User: The target is glucose 1-dehydrogenase from Pseudomonadota.

Target sequence: MKIDSYVGQAVMITGAASGFGALLASELAAMGARVALGDLNGDALERVAAPLRAAGADVIAQRCDVRVEAEVASLVQAAAERFGRLDVGINNAGIAPPMKALIDTDEADLDLSFAVNAKGVFFGMKHQIRQMLAQRSGVILNVASMAGLGGAPKLAAYAASKHAVVGLTKTAAIEYARHGIRVNAVCPFYSTTPMVTDSDIGDRQDFLAQGSPMKRLGRPEEIVATMLTLCAKENTYLTGQAVAVDGGVSAF

Starting binder sequence: MSEAYKELRSKVIDLIYDAIDSDTKKEMEKYLRKAQKLIKKYGEKHPEITEEEVDKLFARLAELLYYILLPERNPKKYERYKNGSDDEFRER

Computed backbone of the complex, before any changes:
């Protein structure tokens, strides 16, 4: 990734009001990208967008429930109309149900996990690709999970939905590579929070860190650095991959 | 593979299954903590257990704790999303 990789790039982010999505929005805007931000929580989204606009960034902030295809399509359309193109689509919105044994997981838990995690990514990819086909260029990043690569006890609905994201990623990558479109997924592990001062949280983080070959947790900025590298315009050959960012936890 | 490691691995696996069988996150974490302490004790007592063997066991515990921490911590907020209220739909 070069210092000017994102200057003038048109980037769409779902799940942009918090977590990785909010950090991506801030870093992309600071690097000169134009950003179209979607989130179900419109008030939280505006709290992310307002400082970026005040700093001079070109920002769309639009309430978007990724379960509703028309709302996802509307965000893509808004980006295309205002920015004239869409260079990068980041499908980051997600939800995890409470832990339950598979046999105790009800249909509604499964349906919600699929509606947000799988269908929300599918709707994003579908409409982003339609725009990118007209351009003959584009990059899509889907946020999956380590639960998209292996089993997650007591999270059957979540793991199934995140495996679907990996399947969608690989499929779209194959179908659209010859059209100049790259599609990858990132599979994060637990990362540190900005305010790790609670003794219960700190002790759990030490426990998690002990499982990593690096013997520490990644910072959110380190996870986002991989996301930005995967989406950089100079990264032209990597597609169809589900990349674990976990300090080596899954390499065993 | 040493006999000490085989014994340790068997006990850690049992504790992992106890955690998976638990009804609450707090009980699951208790079993993971027991496993962590057991790995540390055996590693100190049995120098024939390799660092790689110890690290592999810690990685398994860490993955399960990560999944324990992943779900929405506010059950009422989750149930609102599940029942169609989308005003505060959010997962980290």
């Amino acid at each position: 990734m070069k210092i000017d990789s994102y200057v003038g790039q048109a980037v769409m982010i779902t799940g942009a009001a918090s977590g990785f999505g909010a950090l991506l929005a801030s870093e992309l805007a600071a690097m000169g990208a134009r950003v179209a931000l979607g989130d179900l929580n419109g008030d939280a989204l505006e709290r992310v967008a307002a400082p970026l606009r005040a700093a001079g960034a070109d920002v769309i902030a639009q309430r978007c429930d990724v379960r509703v295809e028309a709302e996802v399509a509307s965000l893509v359309q808004a980006a295309a109309e205002r920015f004239g193109r869409l260079d990068v689509g980041i499908n980051n919105a997600g939800i995890a149900p409470p832990m339950k044994a598979l046999i105790d997981t009800d249909e509604a838990d499964l349906d919600l996990s699929f509606a947000v995690n799988a269908k929300g990514v599918f709707f994003g990819m579908k409409h982003q690709i339609r725009q990118m086909l007209a351009q003959r260029s584009g990059v899509i990043l889907n946020v999956a999970s380590m639960a998209g690569l292996g089993g997650a006890p007591k999270l059957a609905a979540y793991a199934a939905s995140k495996h679907a994201v990996v399947g969608l990623t690989k499929t779209a990558a194959i179908e659209y590579a010859r059209h100049g479109i790259r599609v990858n997924a990132v599979c994060p592990f637990y990362s540190t929070t900005p305010m790790v001062t609670d003794s219960d949280i700190g002790d759990r983080q030490d426990f998690l860190a002990q499982g990593s070959p690096m013997k520490r947790l990644g910072r959110p900025e380190e996870i986002v650095a991989t996301m930005l590298t995967l989406c950089a315009k100079e990264n032209t050959y990597l597609t169809g991959q589900a990349v674990a960012v976990d300090g080596g936890v899954s390499a065993f | 593979m040493s006999e000490a490691y085989k014994e340790l691995r068997s006990k850690v696996i049992d504790l992992i299954y106890d955690a998976i069988d638990s009804d609450t996150k707090k009980e699951m974490e208790k079993y993971l903590r027991k496993a962590q302490k057991l790995i540390k004790k055996y590693g100190e007592k049995h120098p024939e257990i390799t660092e790689e063997e110890v690290d592999k066991l810690f990685a398994r515990l860490a993955e399960l704790l990560y999944y324990i921490l992943l779900p929405e911590r506010n059950p009422k907020k989750y149930e609102r999303y599940k029942n169609g209220s989308d005003d505060e739909f959010r997962e980290r």

Advisor: All structures and outcomes here are computed predictions, with no binding measurements behind them.

User: What do K82L and R90E do, both in the binder's third helix? Lys82 forms salt bridges with target Asp106 and Asp109, while Arg90 grazes target Asn41.

Advisor: The mutant is level with its parent in silico, so neither replacement is kept. The binder repositions, with Leu82 against target Leu40 and Glu90 making no lasting contact. The lost salt bridges may be dispensable, or offset by the new arrangement.

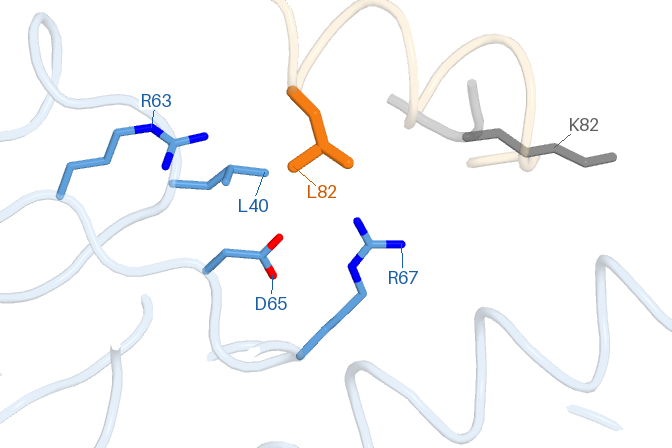
K82L near target Leu40, Arg63, Asp65 and Arg67, with the old binder overlaid on the new pose, the old side chain gray, the new one orange and target residues blue. Throughout, dashed lines are the polar contacts of just the one model drawn; the text goes by what most predictions agree on, which may be fewer bonds.

User: And D21M with D86L? Asp21, in the first helix, brushes target Lys154. Asp86, in the third, touches target Leu40 and pairs with Arg63, close to the like-charged Asp65.

Advisor: This mutant underperforms in silico and is dropped. Met21 still only brushes target Lys154, and Leu86 just reaches target Leu40 and Arg67. A salt bridge is probably being exchanged for too little hydrophobic contact.

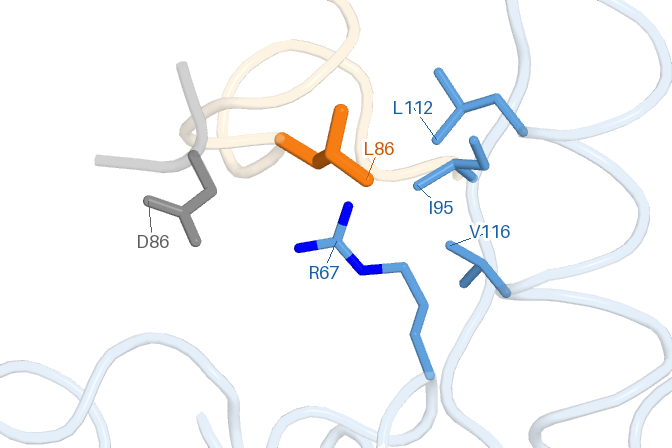
D86L with target Arg67, Ile95, Leu112 and Val116, the old binder overlaid on the new pose.

User: What about L61M and L65H in the third helix? Both leucines lie against target Phe207, and Leu65 also meets target Arg204 and Leu208.

Advisor: The pair underperforms by a wide margin in silico, so the parent stays. Met61 loses consistent contact. His65 keeps target Phe207 and Leu208, hydrogen bonding to the latter's backbone, but leaves Arg204. This largely nonpolar patch may suit leucine better than a polar ring, though either replacement could be responsible.

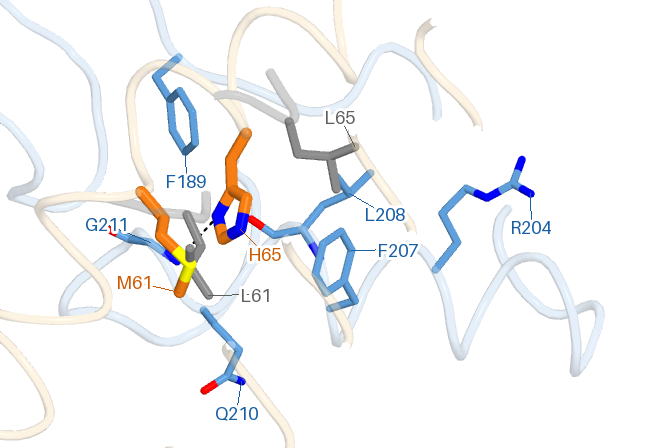
L61M and L65H beside target Arg204, Phe207 and Leu208.

User: How do R33F and Y67F fare? Arg33, in the second helix, pairs with target Asp203 and touches Phe207. Tyr67, in the third, sits among target Ala147, Ala152 and Leu155, hydrogen bonding to the Ala147 backbone.

Advisor: In silico the mutant outperforms the parent and takes its place. Phe33 rests against target Asp203, Arg204 and Phe207, while Phe67 keeps the tyrosine's neighbors and adds target Met146. Both sites plausibly reward nonpolar contact enough to offset the lost polar bonds, but the credit cannot be divided.

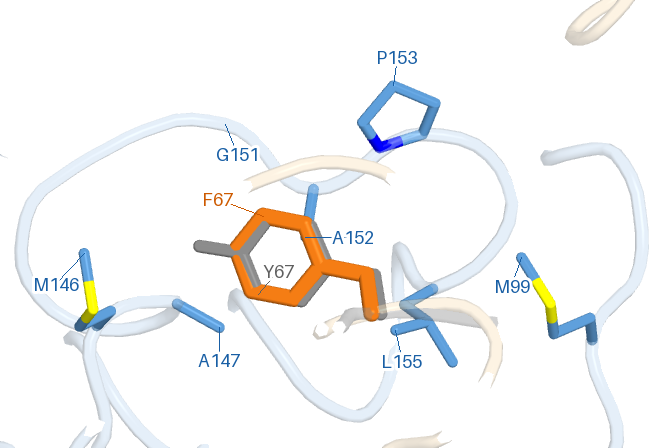
Y67F among target Met146, Ala147, Ala152 and Leu155.

User: What happens with K40F and L70I? Binder Lys40, in the second helix, skims target Gln210. Leu70, in the third, contacts target Ala96, Leu155 and Tyr158.

Advisor: Together they underperform in silico and are discarded. Phe40 settles against target Gln210, and Ile70 loses target Ala96. Binder Gln36 also loses its hydrogen bond to target Gln210, and binder Tyr66 and Leu69 part from target Tyr190. These indirect losses may outweigh the added contact.

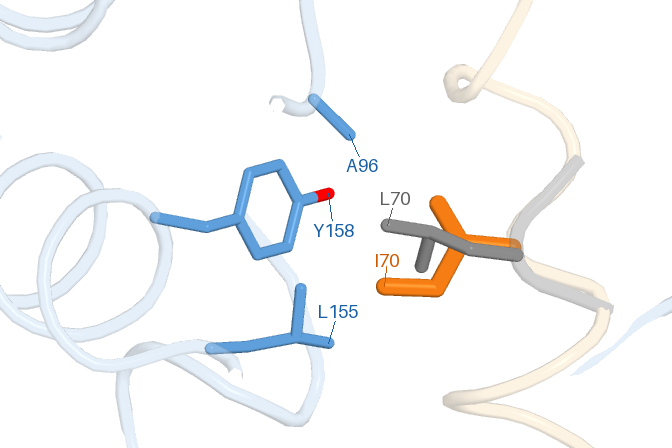
L70I with target Ala96, Leu155 and Tyr158.

User: Suppose K40F comes with F58L instead? Phe58, in the third helix, also lies against target Gln210.

Advisor: The result is a tie in silico, and the parent is retained. Phe40 again meets target Gln210, while Leu58 only grazes target Gln210, Gly211 and Lys215. Binder Gln36 loses its hydrogen bond here too, so that loss alone is unlikely to explain the previous setback.

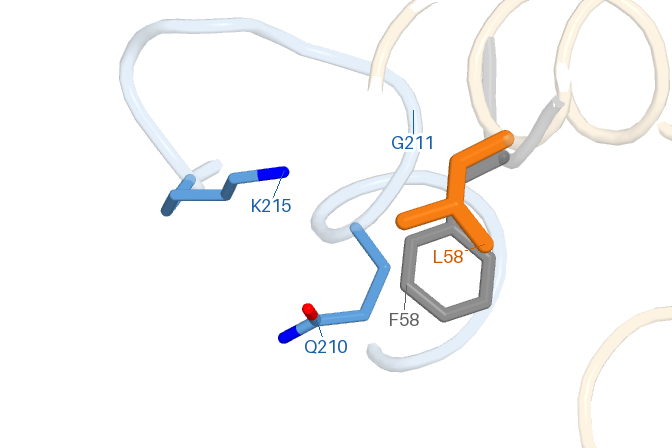
F58L near target Gln210, Gly211 and Lys215.

User: And L69I with L70I? Leu69 touches target Tyr190 and Arg204, and Leu70 has its contacts with target Ala96, Leu155 and Tyr158.

Advisor: This combination outperforms in silico and becomes the parent. Ile69 keeps both partners, while Ile70 again gives up target Ala96. Nearby, binder Phe67 gains target Pro153 and binder Pro71 gains target Leu155. Branching closer to the backbone may adjust how this stretch seats. Since L70I also appears in a losing mutant, its effect may depend on its neighbor.

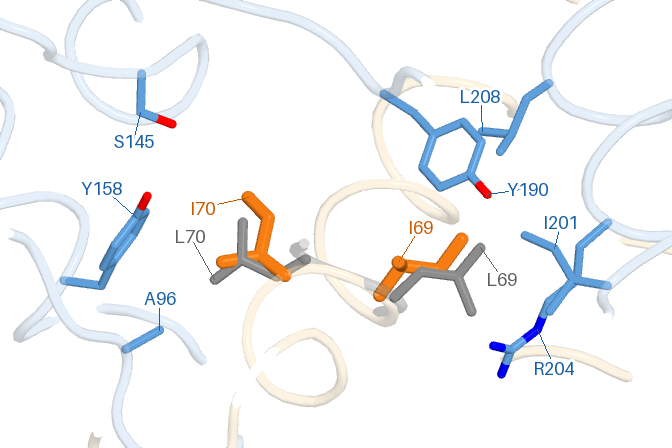
L69I and L70I with target Ala96, Tyr158, Tyr190 and Arg204.

User: What do L32Y and E52S do? Leu32, in the second helix, rests on target Phe207. Glu52, in the third, has only glancing contact with target Phe252.

Advisor: They underperform heavily in silico and are left behind. The binder moves, Tyr32 hardly reaches target Phe207, and Ser52 has no persistent partner. Tyrosine may be too bulky for the leucine's space, although the serine's effect is not separated.

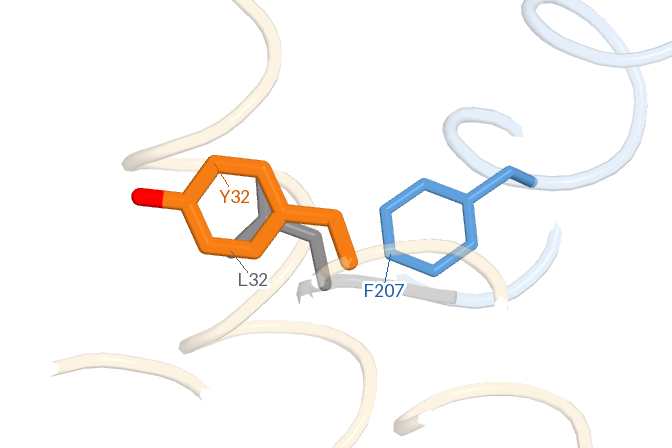
L32Y beside target Phe207.

User: What about I68R and R80I, both in the third helix? Ile68 contacts target Met99, and Arg80 lies along target Leu40 and Asn41.

Advisor: The mutant underperforms sharply in silico, leaving the parent in place. Arg68 still touches target Met99 but brings positive charge near target Arg204. Ile80 loses target Asn41 and scarcely reaches Leu40. Repulsion and shorter reach could both contribute.

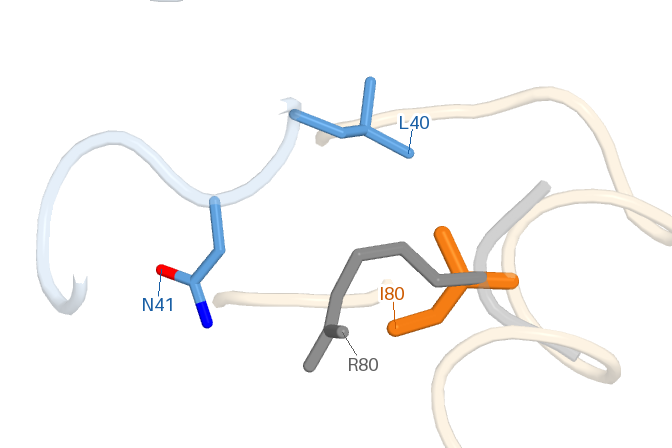
R80I near target Leu40 and Asn41.

User: How does F58L do alongside N83Y? Phe58 touches target Gln210, while Asn83, further along the same helix, has no stable partner on the target.

Advisor: They make no appreciable difference in silico and are not adopted. Leu58 maintains the contact with target Gln210, and Tyr83 stays unengaged. With two neutral mutants containing F58L, an aromatic ring seems unnecessary at that position.

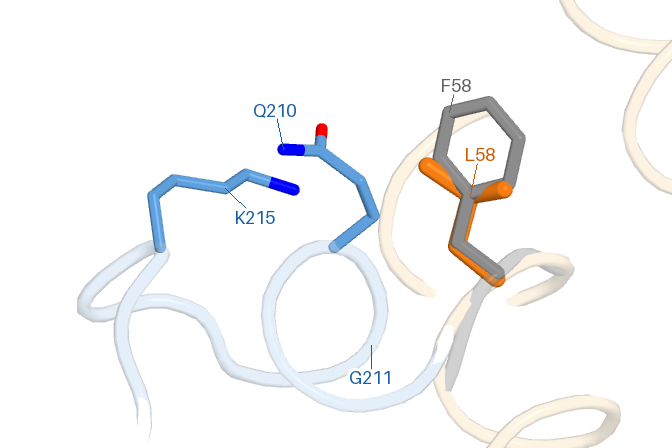
F58L with target Gln210, Gly211 and Lys215.

User: And F67W with R80H? Phe67 sits among target Ala147, Ala152, Pro153 and Leu155, and Arg80 against target Leu40 and Asn41.

Advisor: A large loss follows in silico: the mutant underperforms and is set aside. Trp67 reaches target Met146 and Phe189 but leaves Pro153, and His80 keeps only target Leu40. Binder Tyr66 loses its hydrogen bond to the backbone of target Pro188, suggesting that tryptophan crowds its neighbor. However, both mutants lacking Arg80 lose the contact with target Asn41 and fare badly, so that could matter too.

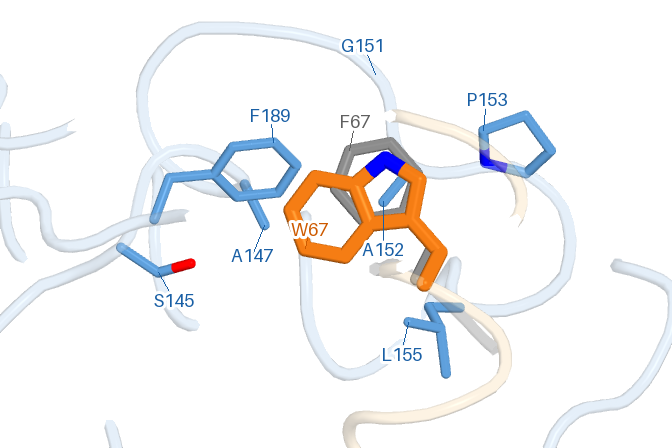
F67W among target Ala147, Ala152, Pro153, Leu155 and Phe189.

User: What comes of E63L and P75R in the third helix? Binder Glu63 touches target Val249, and Pro75 makes no sustained contact.

Advisor: The mutant outperforms its parent in silico, and both replacements carry forward. Leu63 nestles among target Met146, Phe189 and Val249, a hydrophobic cluster that should suit leucine better than a carboxylate. Arg75 finds no regular partner, but removing proline may alter the local backbone, as binder Arg73 gains a salt bridge to target Asp200 and binder Asn74 reaches target Ala96. Either replacement could supply the benefit.

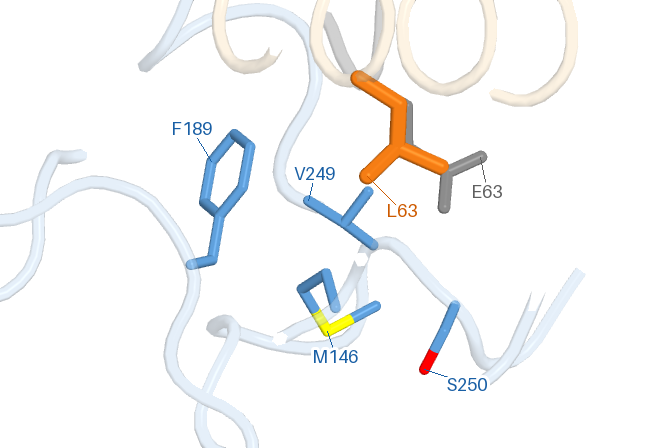
E63L with target Met146, Phe189 and Val249.

User: What about D55E and A62L in that helix? Asp55 pairs with target Lys215 and touches Phe252, while Ala62 faces target Leu208.

Advisor: In silico this mutant underperforms severely, so it is not kept. Glu55 retains target Phe252 but loses the salt bridge. Leu62 meets target Phe189, Phe207, Leu208, Gly211 and Ser212, yet binder Leu63, Leu65 and Tyr66 lose target Met146, Leu208 and Tyr190, respectively. The larger side chain may act as a wedge, gaining contacts at its neighbors' expense.

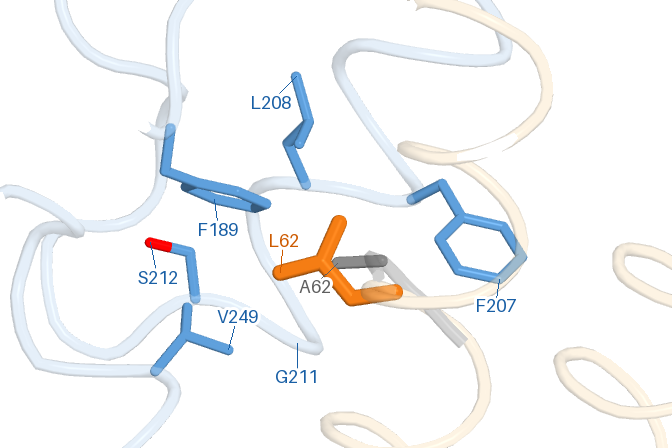
A62L among target Phe189, Phe207, Leu208, Gly211 and Ser212.

User: How do F58E and L65W compare with the parent? Phe58 touches target Gln210, and Leu65 spans target Arg204, Phe207 and Leu208.

Advisor: They underperform it by a long way in silico and are dropped. Glu58 keeps target Gln210 and gains a salt bridge to target Lys215, but Trp65 loses target Leu208, and binder Arg73 separates from target Asp200. As with histidine, a ring may fit poorly at position 65, though the glutamate could share the blame.

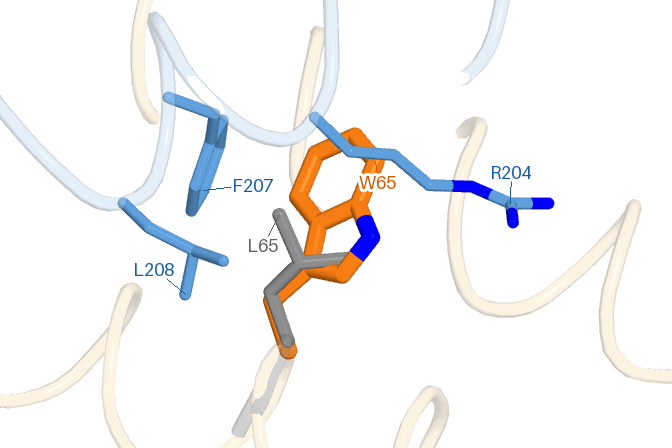
L65W against target Arg204, Phe207 and Leu208.

User: And E29Y with K40Q in the second helix? Glu29 forms a salt bridge with target Arg204, and binder Lys40 brushes target Gln210.

Advisor: This pair underperforms in silico, and the parent stands. Tyr29 lies against target Arg204 and hydrogen bonds to it, while Gln40 hydrogen bonds to target Gln210. Those neutral bonds may not repay the loss of Glu29's salt bridge and the one between binder Arg73 and target Asp200.

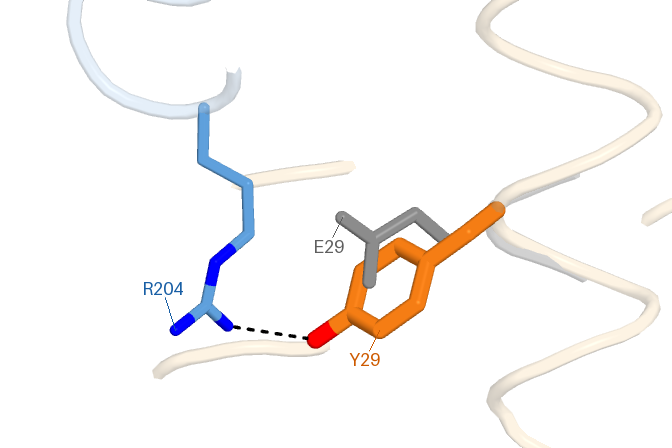
E29Y beside target Arg204.

User: What do L65F and Y81F do? Leu65 contacts target Arg204, Phe207 and Leu208. Tyr81, later in the third helix, meets target Leu40, Arg67, Ile95, Leu112 and Val116, with a backbone hydrogen bond to Arg67.

Advisor: The mutant underperforms in silico and is passed over. Both phenylalanines preserve the old contacts, so their direct partners don't explain the result. Elsewhere, binder Leu63, Ile69 and Arg73 lose target Val249, Arg204 and Asp200, respectively, perhaps because a ring at position 65 nudges the helix.

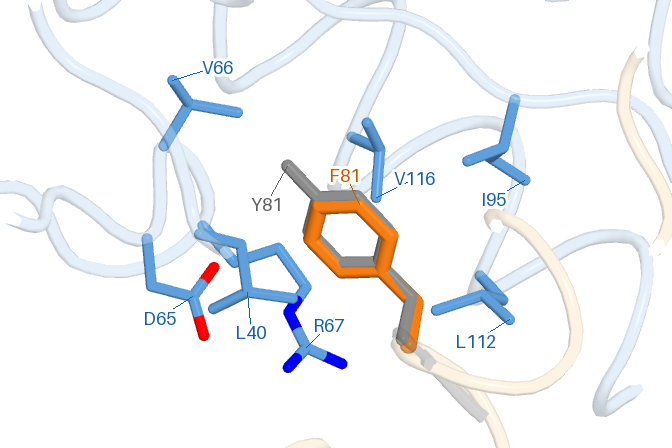
Y81F with target Leu40, Arg67, Ile95, Leu112 and Val116.

User: What about R73Y and N74L in the third helix? Arg73 touches target Tyr190, hydrogen bonds to the Ser191 backbone and pairs with Asp200. Asn74 contacts target Ala96.

Advisor: The parent stays, as this mutant underperforms greatly in silico. Tyr73 abandons the arginine's partners for target Gly19. Leu74 lies along target Gly94, Ile95 and Ala96, with a hydrogen bond between its backbone and that of Ala96. Losing the arginine's polar network probably costs more than these contacts return.

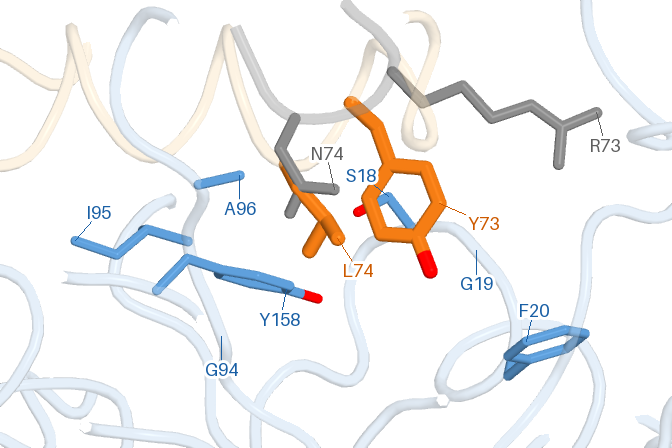
R73Y and N74L near target Gly19, Gly94, Ile95 and Ala96, with the old binder overlaid on the new pose.

User: Which design is best overall?

Advisor: It is the one carrying R33F, E63L, Y67F, L69I, L70I and P75R. It far outperforms the starting binder in silico, and its interface is predicted with confidence.

Final binder sequence: MSEAYKELRSKVIDLIYDAIDSDTKKEMEKYLFKAQKLIKKYGEKHPEITEEEVDKLFARLALLLYFIIIPERNRKKYERYKNGSDDEFRER

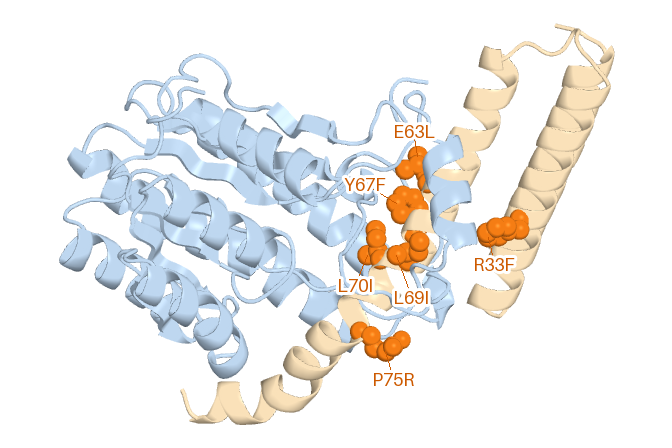
The whole final complex, with the target pale blue, the binder pale orange and side chains that differ from the start as orange spheres.

User: What does this target want from a binder?

Advisor: The predictions favor a closely fitted hydrophobic face on the third helix, supported by the second, although paired replacements leave individual preferences tentative. Binder Leu32, Phe33, Leu61 and Leu65 cover target Phe207. Binder Leu63 suits the cluster of target Met146, Phe189 and Val249, and binder Phe67 fits among target Ala147, Ala152, Pro153 and Leu155. Isoleucines work together at binder positions 69 and 70, while binder Tyr66 and Tyr81 make broad aromatic contacts.

Around that face, the predictions favor keeping binder Glu29, Asp55 and Arg73 opposite target Arg204, Lys215 and Asp200, respectively, and a long side chain such as arginine at binder position 80. Position 58 appears to tolerate leucine as well as phenylalanine.

They argue against extra bulk at binder positions 32 and 62, rings at 65, tryptophan at 67 and positive charge at 68. New contacts appear to help only when the neighboring residues still fit.